# Fitting a nanobody to a bacterial calcium-binding protein

The surface this nanobody covers is a patch of helices, loops and strands where acidic side chains lie among small polar groups, hydrophobic residues and arginines. It belongs to a calcium-binding protein from a Betaproteobacteria bacterium. Every structure and binding effect here is computed rather than measured.

Target sequence: MQGLLEEMQQCKSVKACIDFALTDAYGEYEHASAWLTCIETMFGRFDRVRLMGEQVALQGFNLENELTVVVVCRKGKRRACIALDSVEFPDITPIEARWLKAWRKSSRGVA

Starting nanobody: QVQLVETGGGSVQAGDSLTLSCAASERISDFLRLGWYRQVPGKEREPVAALRVLYGKTNYADSVEGRFTISRDNAKNTMYLRMSSLKPEDTAVYYCAARKPVRGPYAKIYWGQGTQVTVSS

Co-folded model of the target and the binder:
């Protein structure tokens, strides 16, 4: 349903996004799981992303090794899991950009 | 807790169709993602089909695309996997799965107990 997405859209700063995402999450594995949920919720609307300048089909999101948020991409019959930071989402909104910035800051340990 | 119960498994011949059902104890329109997985003994469980509920988007494994369809009936709190043109390599235990849209570490994947599908040549 829209409840989680609406709550995420109410986060008006990078800090608020991080605090919201990591509520009751302790340690790197819980942080990764928490971020996967938020990223999938907000960025699940996209059908395609850009990877190295090419458009590829977005098929979903996952965790690699339980720690790394990845985007599942397809071009033709080829499927690959690509690090979230390596894809570009076309025409993202300012709120979506804030959430990506929050994820990057949290993942780099600068939260 | 979310409970998921699969039904509809069984033995069929190659080329047959079969529909699996997964009844949920909560409203399936409230989940983030619904899905079907399968596992052959001695191998890792693999994704088969997924439905991103909020956006209505579906995704399938290459091996089943064009033959399998994930769907749902919100009124019955049930998701389905319609399997057609079944092949012996589709033989596996099929699991339904669901992921709730809650923040923090509470967003786990809930699993059913599985239903056996056996396809004879």
């Amino acid at each position: 349903m829209q409840g989680l997405l609406e709550e995420m859209q109410q986060c008006k700063s990078v800090k608020a996004c991080i605090d919201f995402a990591l509520t009751d999450a302790y340690g790197e594995y819980e942080h990764a799981s928490a971020w996967l949920t938020c990223i999938e919720t907000m960025f699940g609307r996209f059908d395609r992303v850009r990877l190295m300048g090419e458009q590829v089909a977005l098929q979903g999101f996952n965790l690699e090794n339980e720690l790394t948020v990845v985007v599942v991409c397809r071009k033709g019959k080829r499927r690959a899991c690509i690090a979230l930071d390596s894809v570009e989402f076309p025409d993202i909104t300012p709120i979506e950009a804030r959430w990506l910035k929050a994820w990057r800051k949290s993942s780099r340990g600068v939260a | 807790q979310v409970q998921l119960v699969e039904t509809g498994g069984g033995s069929v011949q190659a080329g047959d169709s079969l529909t699996l059902s997964c009844a949920a104890s909560e409203r399936i329109s409230d989940f983030l993602r619904l899905g079907w997985y399968r596992q052959v003994p001695g191998k890792e469980r693999e994704p088969v089909a997924a439905l991103r509920v909020l956006y209505g988007k579906t995704n399938y494994a290459d091996s089943v695309e064009g033959r399998f369809t994930i769907s749902r009936d919100n009124a019955k709190n049930t998701m389905y996997l319609r399997m057609s043109s079944l092949k012996p390599e589709d033989t596996a235990v099929y699991y339904c799965a669901a992921r709730k849209p809650v923040r923090g570490p509470y967003a786990k994947i809930y699993w059913g107990q599985g239903t056996q599908v056996t396809v004879s040549s």

Numbering runs sequentially along each chain, without an antibody scheme. All mutations are in the binder, and the starting design is the first running best.

## N59R

Problem: Compare the N59R mutant with the running best: which is predicted to bind more tightly?

Solution: The running best, by far. Asn59, in CDR2, rests against target Gln59, whereas the arginine mutant has no reliable placement. The longer, charged side chain may not fit here.

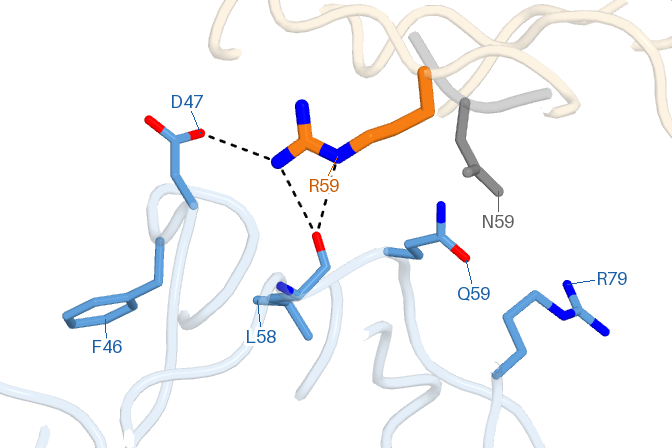
N59R, with the old side chain in gray, the new one in orange, and target residues including Gln59 and Arg79 in blue. Dashes in these pictures mark polar contacts in a single prediction; the description keeps to bonds found in a majority of the models.

## L54T

Problem: Predict the consequence of L54T for target engagement.

Solution: Weaker engagement is expected. Leu54, in CDR2, lies against target Met1, Gln2 and Leu5. With threonine the complex becomes uncertain, perhaps because a short polar group cannot replace leucine's hydrophobic reach.

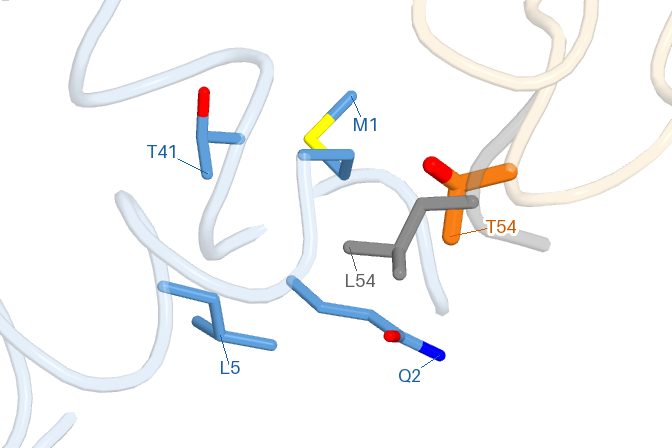
L54T beside target Met1, Gln2, Leu5 and Thr41.

## K57R and Y106P

Problem: For K57R with Y106P, in which direction, if any, does binding move?

Solution: Downward: predicted binding deteriorates. Binder Lys57 touches target Arg45 and forms a salt bridge with Asp47, while binder Tyr106 only grazes target Asp24. The mutant cannot be placed with confidence. Arginine may alter the bridge, or proline may distort CDR3, but neither is tested alone.

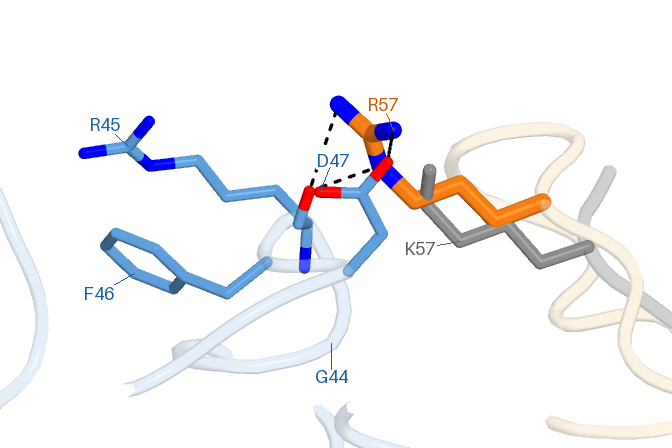
K57R beside target Gly44, Arg45, Phe46 and Asp47.

## R52N and Y106F

Problem: Classify R52N with Y106F as affinity-enhancing, affinity-reducing or neutral.

Solution: Affinity-enhancing, by prediction, so both mutations enter the running best. In CDR2, Arg52 hydrogen-bonds to the backbone of target Gly44; the shorter Asn52 bonds to target Glu40 instead, and binder Lys57 takes over at Gly44. Phe106 has no steady contact, and some packing against target Gln2, Ala25 and Arg45 goes. The rearranged bonds may help, though neither mutation can take sole credit.

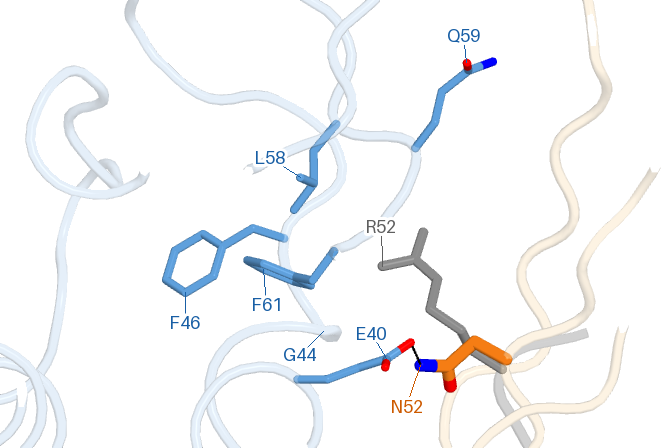
R52N with target residues including Glu40 and Gly44.

## Y55N

Problem: Would you keep the Y55N mutant or drop it?

Solution: Drop it; modelled binding suffers badly. Tyr55, in CDR2, hydrogen-bonds to the backbone of target Thr41 and leans on Gly44 and Arg45. Asparagine yields no dependable arrangement, probably lacking the length and broad ring to do both jobs.

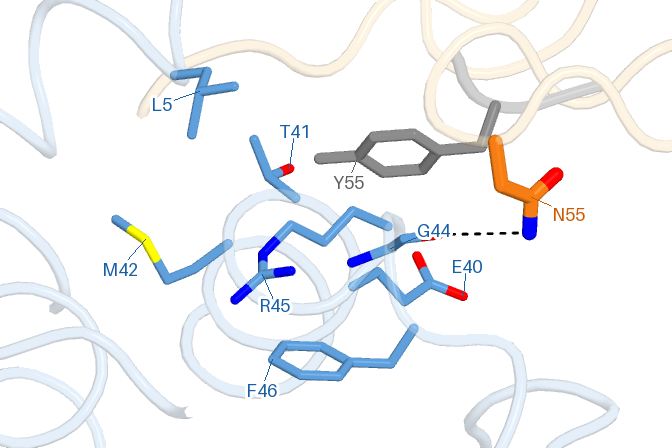
Y55N with target residues including Thr41, Gly44 and Arg45.

## N52H

Problem: Which should bind more tightly, the N52H mutant or the running best?

Solution: The prediction favors the running best. Binder Asn52 hydrogen-bonds to target Glu40; histidine presses against that residue and bonds to its backbone. Binder Val53 and Ala107 gain contacts, but binder Arg33 loses its packing against Glu40, suggesting that the ring disturbs this polar cluster.

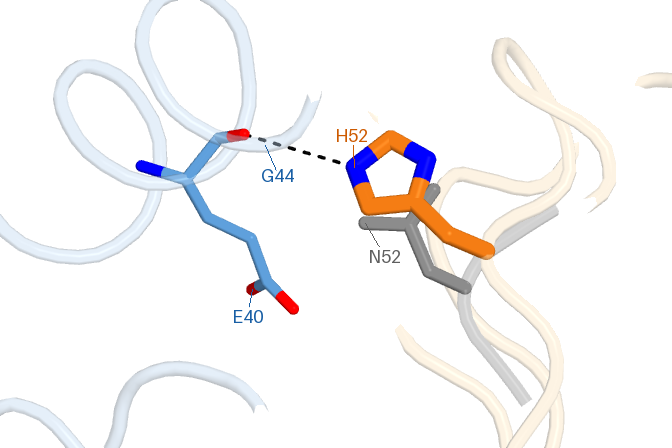
N52H beside target Glu40 and Gly44.

## V102R

Problem: What do you expect V102R to do to target engagement?

Solution: Predicted engagement is about the same. Valine and arginine alike merely brush target Leu4 and Thr37, so this CDR3 side chain seems to contribute little. Val102 stays.

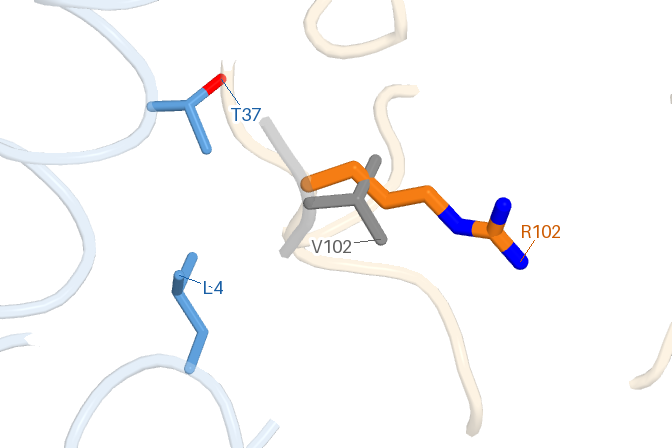
V102R beside target Leu4 and Thr37.

## R103V

Problem: For R103V, indicate the direction of any change in binding.

Solution: No clear shift is predicted. Arg103, in CDR3, lies against target Phe20 and hydrogen-bonds to its backbone and to Thr23. Valine instead packs against target Phe20 and Ala21, while binder Arg33 loses packing, and Arg99 a salt bridge, with target Glu40. Hydrophobic contact may offset these losses. Arg103 stays.

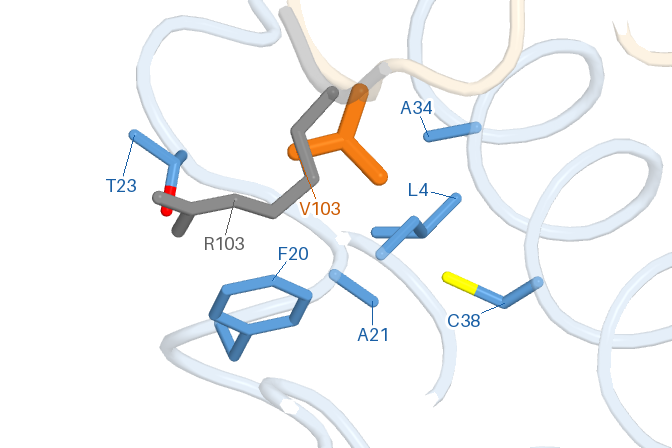
R103V with target residues including Phe20, Ala21 and Thr23.

## G104N

Problem: Is G104N affinity-enhancing, affinity-reducing or neutral?

Solution: Strongly affinity-reducing, as computed. Binder Gly104 shares a backbone-to-backbone hydrogen bond with target Thr23, and the mutant finds no convincing fit. This close approach may need glycine's flexibility or its lack of a side chain.

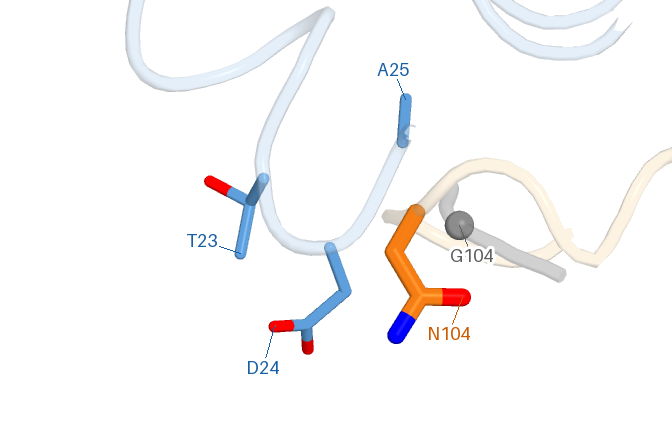
G104N beside target Thr23, Asp24 and Ala25.

## P105A

Problem: Would you keep P105A or drop it?

Solution: Keep it; predicted binding improves, and it joins the running best. Like proline, binder Ala105 touches target Asp24, but it adds a backbone hydrogen bond with Thr23. Binder Gly104 gains one with target Ala21, and binder Ala107 meets target Thr37, although binder Arg33 and Arg103 give up some contact. Alanine has the backbone NH that proline lacks, which may let CDR3 settle more favorably.

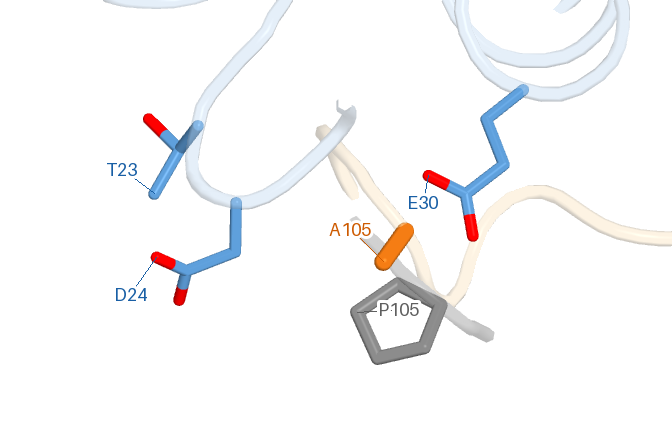
P105A beside target Thr23, Asp24 and Glu30.

## L32V and R99L

Problem: Compare the mutant carrying L32V and R99L with the running best: which binds more tightly?

Solution: The running best is predicted to. In CDR1, Leu32 contacts target Thr37 and Glu40, whereas valine meets Met1. In CDR3, Arg99 lies along target Leu36, whereas leucine scarcely reaches Thr37. Binder Arg103 also trades target Phe20 and Thr23 for a salt bridge with Asp24. Shorter side chains may cover this helix less well, but their effects cannot be separated.

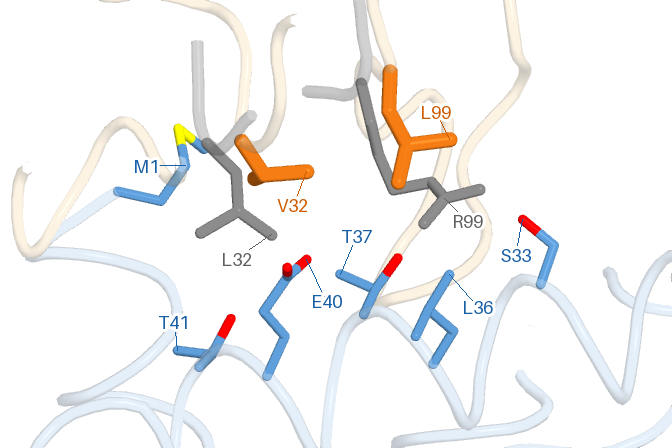
L32V and R99L with target residues including Met1, Leu36, Thr37 and Glu40.

## F31Y

Problem: Predict how F31Y affects target engagement.

Solution: Essentially no change is expected. Neither ring at this CDR1 position contacts the target steadily. Binder Arg99 gains hydrogen bonds to target Ser33 and Thr37 without evident benefit, and Phe31 stays.

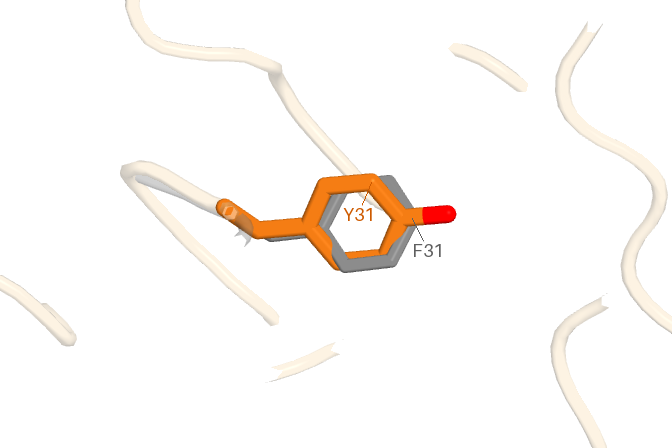
F31Y, with no target residue close enough to be drawn.

## I109T

Problem: Which way, if at all, does I109T move binding?

Solution: Sharply upward in the prediction, making this mutant the running best. Neither Ile109 nor Thr109, in CDR3, has a lasting target contact. Elsewhere, binder Arg99 gains hydrogen bonds to target Thr37 and to the side chain and backbone of Ser33. Binder Leu54 leaves target Thr41, and binder Arg103 leaves target Phe20 and Thr23. Threonine may reshape the loop indirectly, but F31Y adds similar bonds to no advantage, so the contacts do not fully explain the gain.

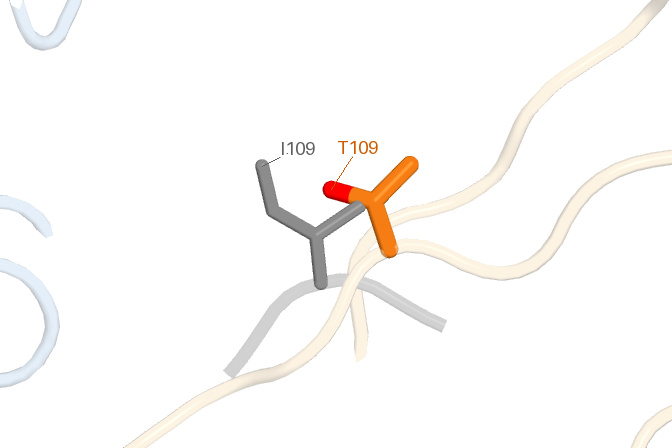
I109T, with no target residue near enough to show.

## F31M

Problem: Classify F31M as affinity-enhancing, affinity-reducing or neutral.

Solution: Neutral, as modelled. Binder Phe31 now skims target Met1, and methionine does likewise. Together with F31Y, this suggests a tolerant, peripheral position. Phe31 stays.

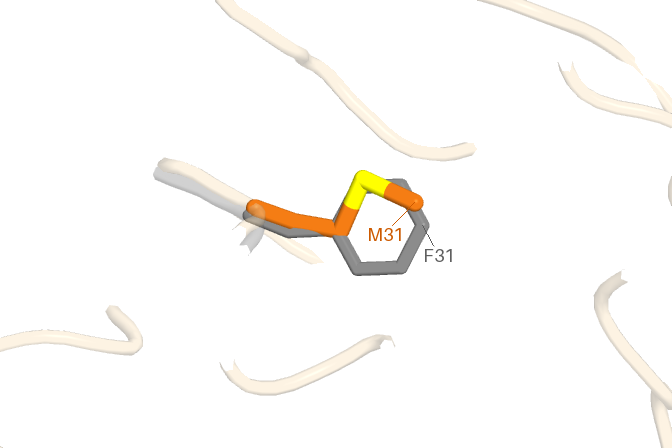
F31M, with no target residue within drawing distance.

## R33I

Problem: Should R33I be kept or dropped?

Solution: Either way; predicted binding hardly shifts. Arg33, in CDR1, forms a salt bridge with target Glu40 and hydrogen-bonds to the backbone of Phe61. Isoleucine simply packs against Glu40. The polar bonds may only just repay the cost of stripping water from arginine. Arg33 stays.

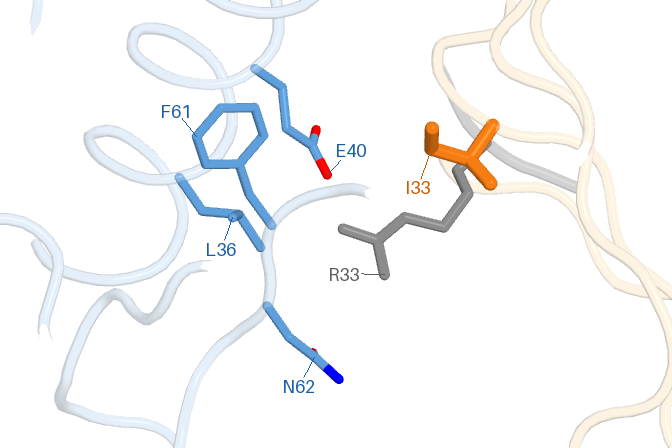
R33I beside target Leu36, Glu40, Phe61 and Asn62.

## L54P

Problem: Set the L54P mutant beside the running best: which binds more tightly?

Solution: The running best, by a wide predicted margin. Binder Leu54 touches target Met1 and Gln2, while proline retains only Met1. As with threonine, lost reach may matter, and proline may also strain the CDR2 backbone.

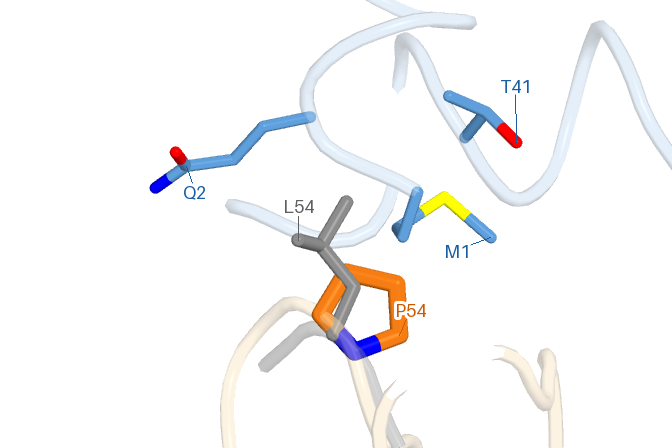
L54P beside target Met1, Gln2 and Thr41.

## The resulting design

The overall best carries R52N, P105A, Y106F and I109T. Its interface is modelled with confidence, and it is predicted to bind far better than the starting design.

Final nanobody: QVQLVETGGGSVQAGDSLTLSCAASERISDFLRLGWYRQVPGKEREPVAALNVLYGKTNYADSVEGRFTISRDNAKNTMYLRMSSLKPEDTAVYYCAARKPVRGAFAKTYWGQGTQVTVSS

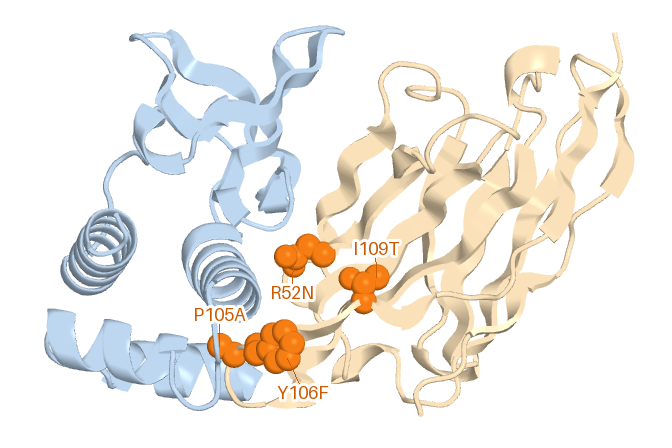
The whole final complex, with the target pale blue, the binder pale orange, and side chains that differ from the start as orange spheres.

## What this target wants from a binder

In CDR2, the predictions favor hydrophobic Leu54 against the target's N-terminus, an aromatic hydrogen-bond donor, Tyr55, at target Thr41, and compact, polar Asn59 at target Gln59. Asparagine is preferred to histidine at binder position 52. Complementary charges pair binder Lys57 with target Asp47, and the untested framework residues Asp62 and Glu65 with target Arg74.

In CDR3, they favor small residues, Gly104 and Ala105, and polar Thr109 away from the contact surface. In the final model, binder Leu32, Arg99, Ala105, Phe106 and Ala107 cover the target helix around Ser33 and Thr37, while binder Arg103 pairs with target Glu30. Binder positions 31, 33, 102 and 103 tolerate the replacements tried.

The predictions argue against shortening binder Leu54 or Tyr55, placing arginine at 59 or asparagine at 104, and combining K57R with Y106P or L32V with R99L. They favor preserving the CDR2 contacts at 54, 55 and 59 while adjusting CDR3, including positions with no steady hold on the target.